# Sequence variants of a nanobody against a Marinimicrobia PPC domain-containing protein

The target was a PPC domain-containing protein from a Marinimicrobia bacterium, possibly one domain of a longer chain. The binder was a 126-residue nanobody, and both chains are numbered sequentially.

Target sequence: MNGQLSGIGAIKEIEVGAYDLAQKEYVTKKFDEIWELTSYQGNVLLKDGKPFIHAHITISNHSLDVKGGHLFEAQVGVVGEFILRKINTDGKREFDPAIGLACAAFN

Starting nanobody sequence: QVQLVESGGGSVQAGGSLRLSCAASGNISSIYKMGWFRQAPGKEREGVAALRIKLGTPYYADSVKGRFTVSLDNAKNTVYLQMNSLKPEDTALYYCAALLYPNSISFRTEEVYDYWGQGTQVTVSA

Here is the predicted structure of the unmutated complex.
């Protein structure tokens, strides 16, 4: 099932990052404390018949500092409120060697 | 195109240690993350630990933090799970799994892993 996933909440044990194309690596940072999840934007496509979620988030703290990036890990800290919308598409995830990631591909 | 073989299971008394190995072969250059899972009798399989292969970042379930350590021997293409201070609750069939590409799902989520080993039994007696 392909879909769009969006959400808000408060999360902890967070790992986010940004992709360095030259190195074909993510640069990541971890936050163990609870942050507000102010934006979660993701999609669900299949890769080799299995669900593959690709999501980027923004988070904020009590000082209203904002961080964000590609989501690797998170747990619900207080609450998570998500909406999954089914989409009718033939898109799937396929490895792109020029980028080094499983990218969305459409026929 | 990736094969994983676990070894190092066995029987040990509570408080003891074991080291599990997961040897990878085949097209291993694309492995992004290696995970360890376990399944106790009558329970669902659960994620225990994982290692980002290139960066070396470890992940642990709360139940094993401070007792288990995951590591990599690049020369042998082998990931280890060092299990210390073992408890009877750690008794399970332990599996390793490989994830080829980054995604936005927890290391604990078995459904996203691409390749699996056959498992090795760990039994911890009181």
């Amino acid at each position: 099932m392909n879909g769009q996933l969006s959400g808000i909440g408060a999360i902890k044990e967070i790992e986010v990052g940004a992709y360095d194309l030259a190195q074909k690596e993510y640069v990541t940072k971890k936050f163990d404390e609870i942050w507000e999840l102010t934006s979660y934007q993701g999609n669900v496509l299949l890769k080799d018949g299995k669900p593959f979620i690709h999501a980027h988030i923004t988070i904020s703290n009590h000082s209203l500092d904002v961080k964000g990036g590609h989501l690797f890990e998170a747990q619900v800290g207080v609450v998570g409120e998500f909406i999954l919308r089914k989409i009718n598409t033939d898109g799937k995830r396929e490895f792109d060697p020029a980028i080094g990631l499983a990218c969305a591909a459409f026929n | 195109q990736v094969q994983l073989v676990e070894s190092g299971g066995g029987s040990v008394q509570a408080g003891g240690s074991l080291r599990l190995s997961c040897a990878a072969s085949g097209n291993i250059s694309s492995i992004y993350k290696m995970g360890w899972f376990r399944q106790a009798p009558g329970k669902e399989r659960e994620g225990v630990a994982a290692l980002r292969i290139k960066l070396g970042t470890p992940y642990y379930a709360d139940s094993v933090k401070g007792r288990f350590t995951v590591s990599l021997d690049n020369a042998k293409n082998t990931v280890y799970l060092q299990m210390n201070s073992l408890k009877p609750e750690d008794t399970a069939l332990y599996y390793c799994a490989a994830l080829l590409y980054p995604n936005s799902i927890s290391f604990r989520t078995e459904e996203v892993y691409d390749y699996w080993g056959q498992g090795t039994q760990v039994t911890v007696s009181a």

These structures and outcomes were all computed, and no effect described here has been tested by experiment. Each variant was built on the current lead, which it replaced only if predicted to bind better.

## The target site and the starting interface

The site lay mainly on target strands. It combined acidic residues (Glu13, Glu15, Glu73), lysines (Lys30, Lys47, Lys50) and a largely nonpolar stretch (Phe52, Ile53, Ala55, Leu71, Phe72).

In the starting model, binder Lys33 (CDR1) and Arg52 (CDR2) formed salt bridges with target Glu73 and Glu15. In CDR3, binder Ser104 hydrogen-bonded to target Ile53, Ala55 and Leu71, while Ser106 and Phe107 engaged target Glu73.

## K54Y/Y101F/S106N

In terms of binding the target, K54Y/Y101F/S106N presumably made the binder far inferior to the current lead. Lys54 (CDR2) had lain against target Glu25, Tyr101 (CDR3) against target Lys47, Phe95 and Ala102, and Ser106 had hydrogen-bonded to target Glu73. The variant had no reliable modelled position, so its new contacts are unknown. K54Y removed a positive charge near an acidic residue, a possible contributor, but the three effects cannot be separated.

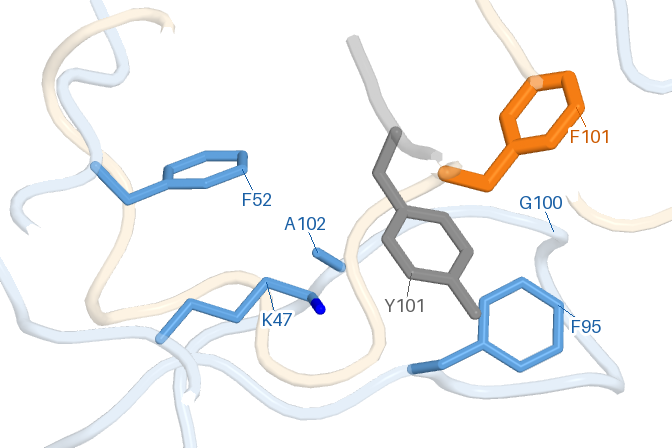
Close-up of Y101F near target Lys47, Phe95 and Ala102, with the old side chain gray, the new one orange and target residues blue; the variant is laid onto the earlier design's pose. Each close-up shows one of several predicted models, with close polar atoms joined by dashes; the text follows the consensus of the predictions, so the two can differ.

## R52K/P102M/E111D

Computationally, the binder carrying R52K/P102M/E111D bound far less favorably than the current lead. Arg52 had formed a salt bridge with target Glu15, Pro102 (CDR3) had packed against target Tyr26 and Leu101, and Glu111 (CDR3) had made only marginal contact with target Lys50. R52K and E111D both preserved charge, so loss of charge is an unlikely explanation. With no dependable model of the bound variant, the cause remained open.

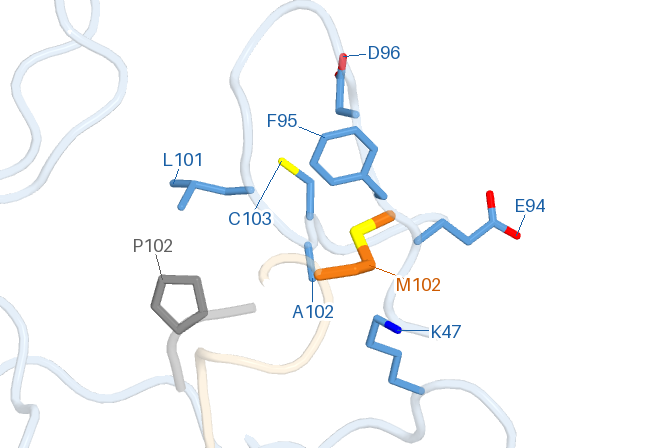
Close-up of P102M near target Phe95, Leu101 and Ala102, with the variant laid onto the earlier design's pose.

## Y59F/I105T/F107L

Predicted binding affinity following Y59F/I105T/F107L turned out lower. Tyr59 (CDR2) had hydrogen-bonded to target Glu15 and packed on Glu15 and Glu73. In CDR3, Ile105 had packed on target Ile53, and Phe107 had covered Glu73 while its backbone hydrogen-bonded there. The substitutions removed a hydroxyl, shortened a nonpolar side chain and replaced an aromatic ring. Reduced packing may have contributed, although the variant's placement was too uncertain to show which change mattered.

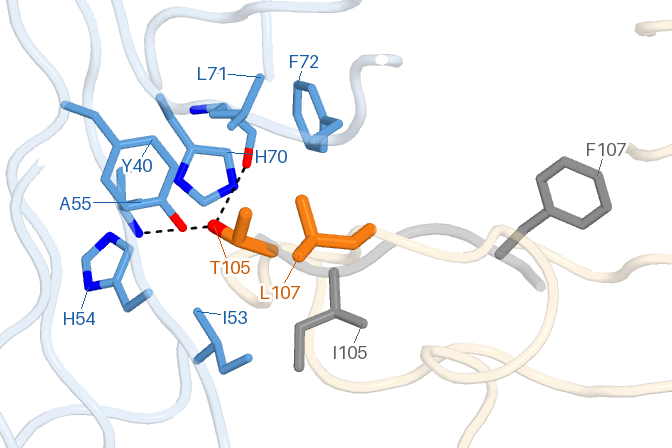
Close-up of I105T and F107L near target Ile53, Leu71 and Phe72.

## S104G/I105M/V112F

In terms of binding the target, S104G/I105M/V112F presumably left the binder on par with the current lead, which was retained. The modelled pose shifted. Gly104 kept only a backbone hydrogen bond, now to target His70, in place of the several bonds made by Ser104. Met105 moved from target Ile53 to Phe52, and Phe112 (CDR3) packed on Lys47, Lys50 and Phe52, where Val112 had scarcely touched Pro51. Binder Arg108 gained a salt bridge with target Glu73, but those of Lys33 and Arg52 disappeared, as did Tyr32 packing on Phe72. The gains and losses may roughly have cancelled.

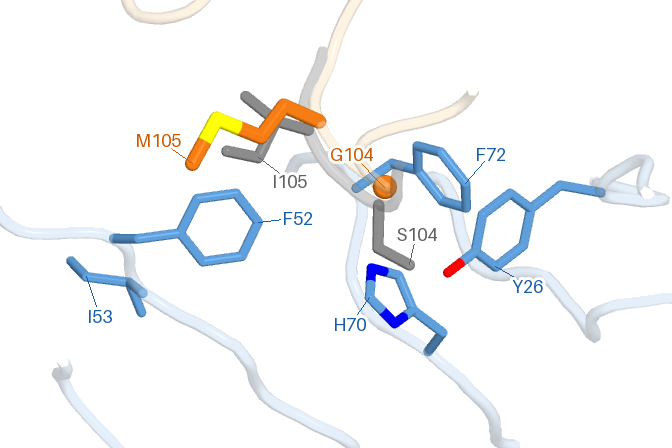
Close-up of S104G and I105M near target Phe52, Ile53 and His70, with the old binder laid onto the new pose.

## Y59W

Computationally, the binder carrying Y59W bound far less favorably than the current lead. This single substitution replaced the CDR2 tyrosine that hydrogen-bonded to target Glu15 and packed beside Glu73. Tryptophan is aromatic too, but bulkier, and its size may have been poorly accommodated. No trustworthy bound model was available to test that inference.

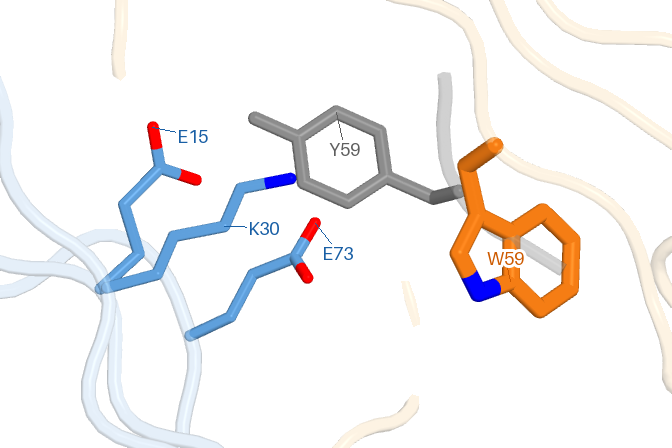
Close-up of Y59W near target Glu15, Lys30 and Glu73.

## R52K/P102I/F107R

Predicted binding affinity following R52K/P102I/F107R turned out much lower. The affected contacts were the Arg52 salt bridge with target Glu15, Pro102 packing on Tyr26 and Leu101, and Phe107 packing on Glu73. Replacing Phe107 with arginine sacrificed an aromatic surface, which may have hurt. The combination did not isolate that effect, and the variant's own contacts could not be assigned.

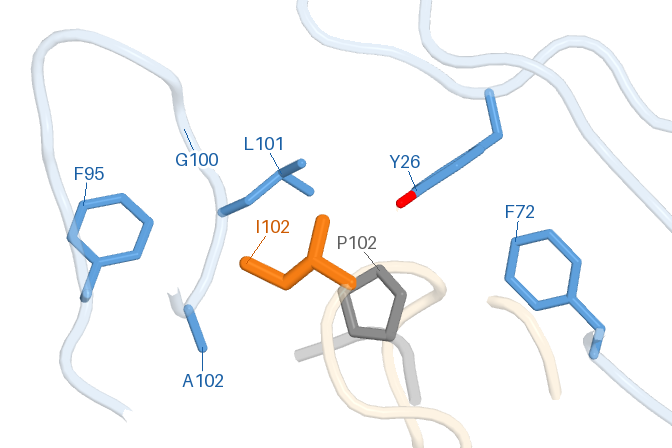
Close-up of P102I near target Tyr26, Leu101 and Ala102.

## F107R

In terms of binding the target, F107R alone presumably made the binder far inferior to the current lead. Arginine carries a charge opposite to that of target Glu73, the residue Phe107 had packed against. That attraction apparently did not compensate for losing the aromatic ring, although without a confident model of the complex this remains an inference.

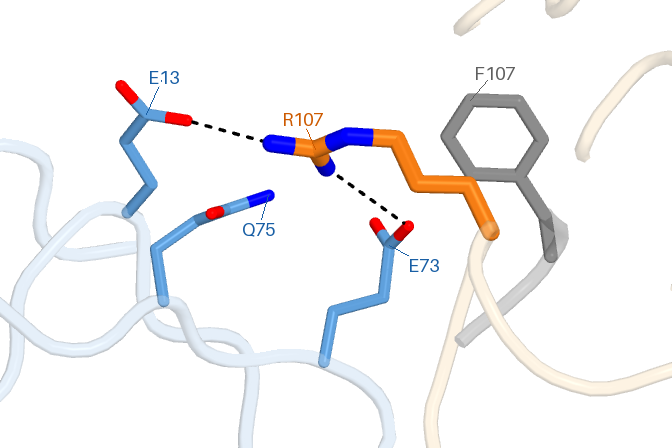
Close-up of F107R near target Glu13, Glu73 and Gln75.

## L55P/Y59D/S104V

Computationally, the binder carrying L55P/Y59D/S104V bound far less favorably than the current lead. Leu55 (CDR2) had only grazed target Glu25 and Tyr26, whereas Tyr59 and Ser104 had made substantial contacts. Y59D brought a negative charge toward acidic Glu15 and Glu73, and S104V removed a hydroxyl that hydrogen-bonded to the backbone of Ala55 and Leu71. Either change could have been harmful, but the model did not place the variant securely.

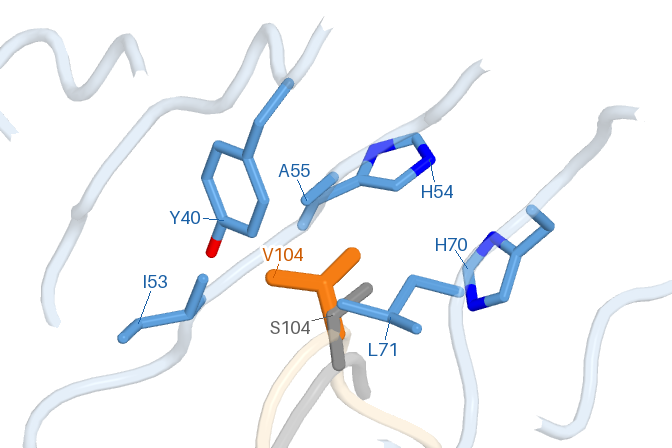
Close-up of S104V near target Ile53, Ala55 and Leu71, with the variant laid onto the earlier design's pose.

## Y113D

Predicted binding affinity following Y113D turned out much lower. Tyr113, late in CDR3, had contacted target Lys50 through its backbone, a type of bond that aspartate could in principle also make. The recorded contacts therefore do not explain the size of the drop, and the variant's position was unresolved.

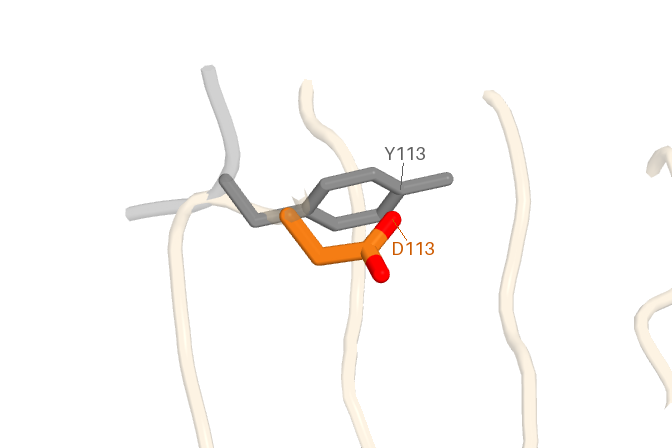
Close-up of Y113D, with no target residue close enough to be drawn.

## N103P

In terms of binding the target, N103P presumably made the binder far inferior to the current lead. Asn103 (CDR3) had packed on target Phe52, next to the hydrogen-bonding Ser104. Proline is more rigid and may have disfavored the loop shape needed here, but no reliable complex was obtained to confirm it.

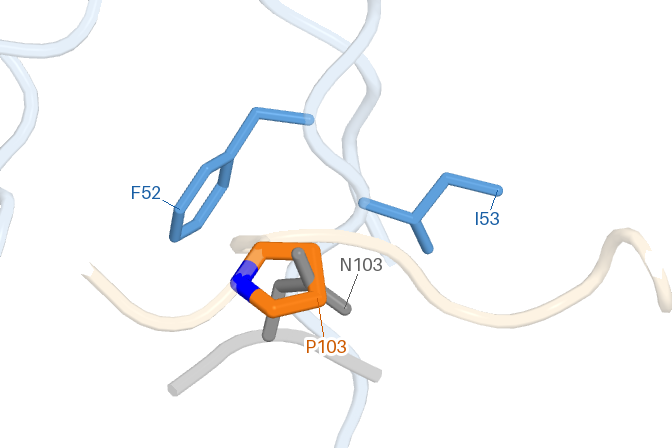
Close-up of N103P near target Phe52 and Ile53, with the variant laid onto the earlier design's pose.

## T57L/Y101D/V112F

Computationally, the binder carrying T57L/Y101D/V112F bound more favorably than the current lead and replaced it. Leu57 (CDR2) packed on target Glu15, which Thr57 had barely reached. Asp101 formed a salt bridge with Lys47, where Tyr101 had only packed, and Phe112 spread over Pro51 and Ile53. Elsewhere, binder Asp62 and Asp114 gained salt bridges with target Lys12 and Lys50, and Arg108 a hydrogen bond to Gln75. Some packing by Tyr59 and Pro102 was lost. Better charge pairing with the lysines may have helped, though credit cannot be divided among the three substitutions.

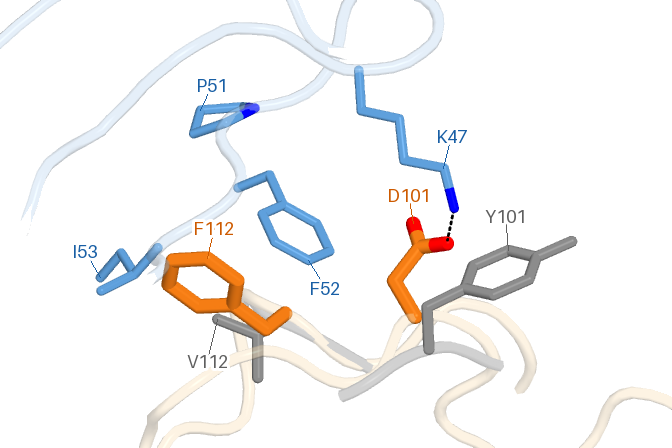
Close-up of Y101D and V112F near target Lys47, Pro51, Phe52 and Ile53, with the old binder laid onto the new pose.

## L57F/P58E/S106M

Predicted binding affinity following L57F/P58E/S106M turned out lower. Phe57 retained packing on target Glu15 and added Lys30, while Glu58 (CDR2) kept the backbone hydrogen bond to Lys30 made by Pro58. Met106, however, packed on Ala74 and Gln75 instead of hydrogen-bonding to Glu73 as Ser106 had. Loss of that polar contact may have outweighed the added packing, but S106M was not tested alone.

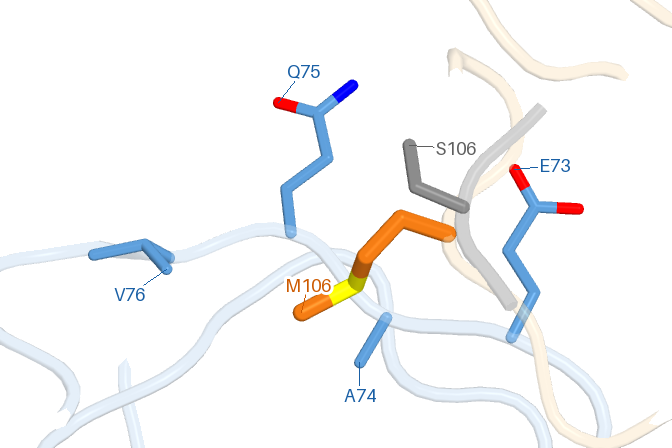
Close-up of S106M near target Glu73, Ala74 and Gln75.

## S104A/S106V/F112V

In terms of binding the target, S104A/S106V/F112V presumably made the binder far inferior to the current lead. Two serine hydroxyls were removed, one facing the backbone of target Ala55 and Leu71 and the other Glu73. F112V also restored the starting valine, reducing the side chain that packed on Pro51 and Ile53. Loss of polar contacts may have contributed, but the bound arrangement was too uncertain to apportion the effect.

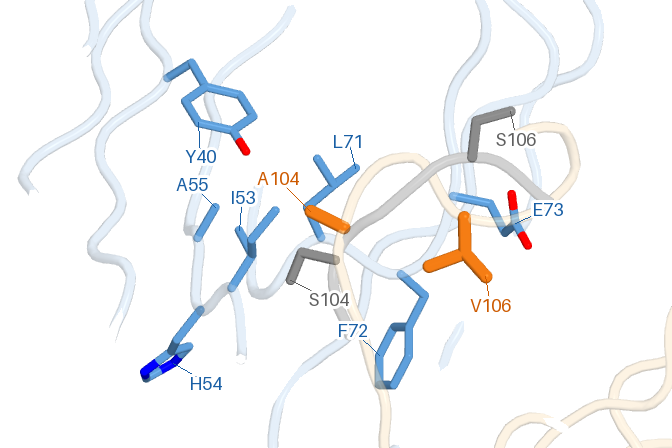
Close-up of S104A and S106V near target Ala55, Leu71 and Glu73.

## S104Y

Computationally, the binder carrying S104Y bound far less favorably than the current lead. Ser104 packed among target Ile53, His54, Ala55 and Leu71 while hydrogen-bonding to the backbone. Tyrosine also has a hydroxyl but is much larger, so crowding is a plausible cause, though the model did not settle on a confident pose.

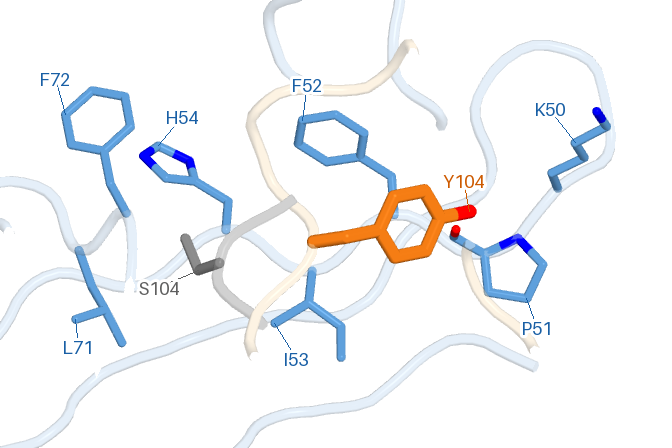
Close-up of S104Y near target Ile53, His54 and Leu71, with the variant laid onto the earlier design's pose.

## P102E

Predicted binding affinity following P102E turned out higher, and Glu102 was carried forward. In the lead, Pro102 had only brushed target Phe52 and His70. Glu102 made similarly light contacts, now also reaching Tyr26, Ile53 and Phe72, and found no charged partner. Binder Lys33 gained a hydrogen bond to the backbone of Phe72. These modest changes do not clearly explain the benefit.

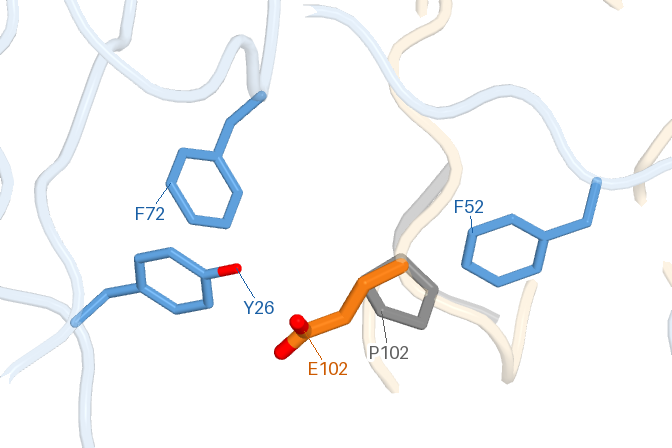
Close-up of P102E near target Tyr26, Phe52 and Phe72.

## L55G/P58E/F112W

In terms of binding the target, L55G/P58E/F112W presumably made the binder far inferior to the current lead. Gly55 lost the packing of Leu55 on target Thr28, while Glu58 preserved the backbone bond to Lys30. Trp112 still covered Pro51 and Ile53 and added a backbone bond to Lys50. The Lys33 bond to the Phe72 backbone vanished. Lost contacts at positions 55 and 33 may have mattered, but they seem small beside so large a decline.

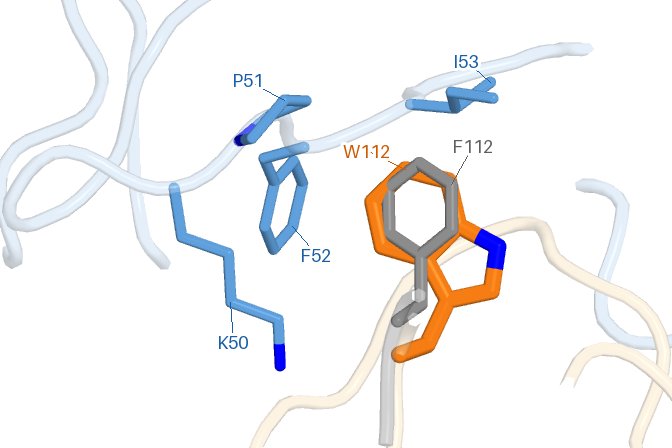
Close-up of F112W near target Lys50, Pro51 and Ile53.

## L55N/Y59S/N103S

Computationally, the binder carrying L55N/Y59S/N103S bound more favorably than the current lead and replaced it. Asn55 exchanged packing on target Thr28 for a hydrogen bond to Glu15. Ser59 gave up the Glu15 bond and most of the contacts of Tyr59, while Ser103 kept the side-chain bond to the Ile53 backbone but lost packing on Phe52. Leu57 now also packed on Lys30, Asp101 gained a salt bridge with Lys50, and the Phe112 backbone bonded to Lys50. The new polar contacts may have offset the lost packing, with no single substitution isolated.

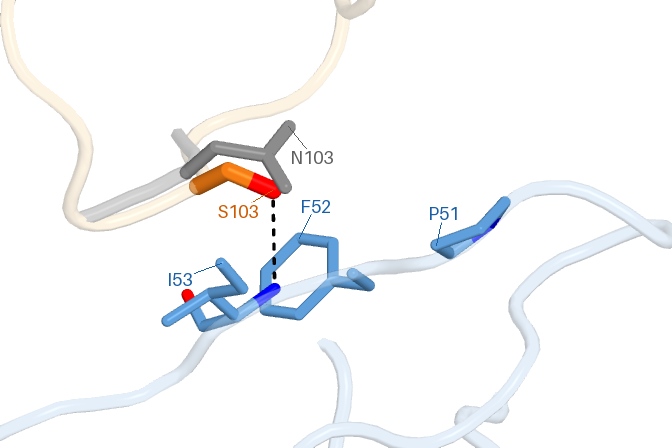
Close-up of N103S near target Pro51, Phe52 and Ile53.

## R52E/S103G/R108G

Predicted binding affinity following R52E/S103G/R108G turned out much lower. Arg52 had paired with target Glu15 and packed on Phe72; glutamate placed a like charge there instead. S103G and R108G removed side chains that hydrogen-bonded to the Ile53 backbone and to Gln75. Charge repulsion at position 52 may have contributed, but the changes came together and yielded no confident model.

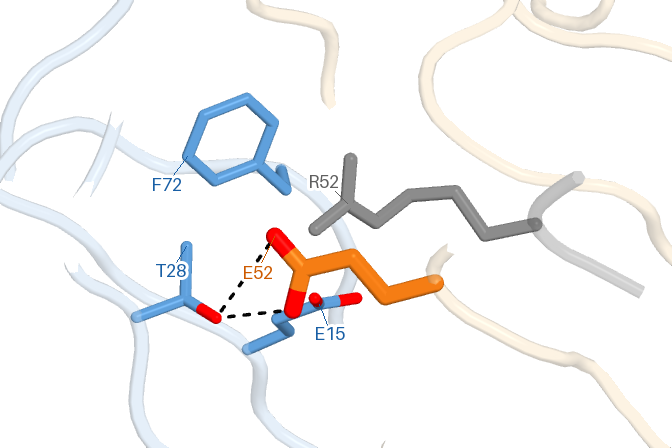
Close-up of R52E near target Glu15, Thr28 and Phe72.

## Final design

The best design overall carried L55N/T57L/Y59S/Y101D/P102E/N103S/V112F relative to the start, and was predicted to bind far better than the starting nanobody.

Final nanobody sequence: QVQLVESGGGSVQAGGSLRLSCAASGNISSIYKMGWFRQAPGKEREGVAALRIKNGLPSYADSVKGRFTVSLDNAKNTVYLQMNSLKPEDTALYYCAALLDESSISFRTEEFYDYWGQGTQVTVSA

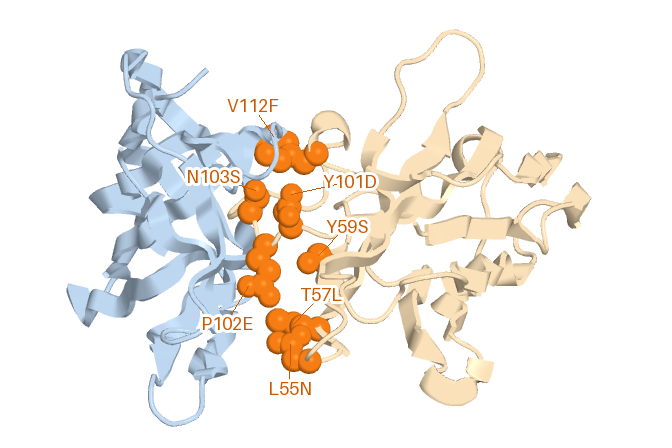
The whole final complex, with the target pale blue, the binder pale orange, and side chains that differ from the start shown as orange spheres.

## What this target wants from a binder

The predictions favor a binder that matches the charges around the site and fits CDR3 closely along the target's central strands. Opposite acidic Glu13, Glu15 and Glu73, the final model used basic Lys65, Arg52 and Lys33. Arginine is the safest choice at position 52, since variants with lysine or glutamate there fared far worse, though always alongside other changes. Near target Lys47 and Lys50, acidic Asp101 and Asp114 suited the site.

Position 104 favors serine, small and able to hydrogen-bond. Tyrosine alone was strongly disfavored; alanine and valine appeared in much weaker combinations, and glycine in one that merely held level. Serine is also the cautious choice at 106, where no combination replacing it improved the prediction. Position 107 favors phenylalanine over arginine, even beside Glu73. Position 112 accepts a large aromatic residue against Pro51 and Ile53, with phenylalanine present in the best design.

Proline at 103 and aspartate at 113 are best avoided, as is tryptophan at 59, although serine at 59 was accepted within a successful combination. Glutamate at 102 was favored on its own, for reasons the contacts leave unclear. The gains from Asn55, Leu57 and Ser103 came in groups, so their individual value remains uncertain.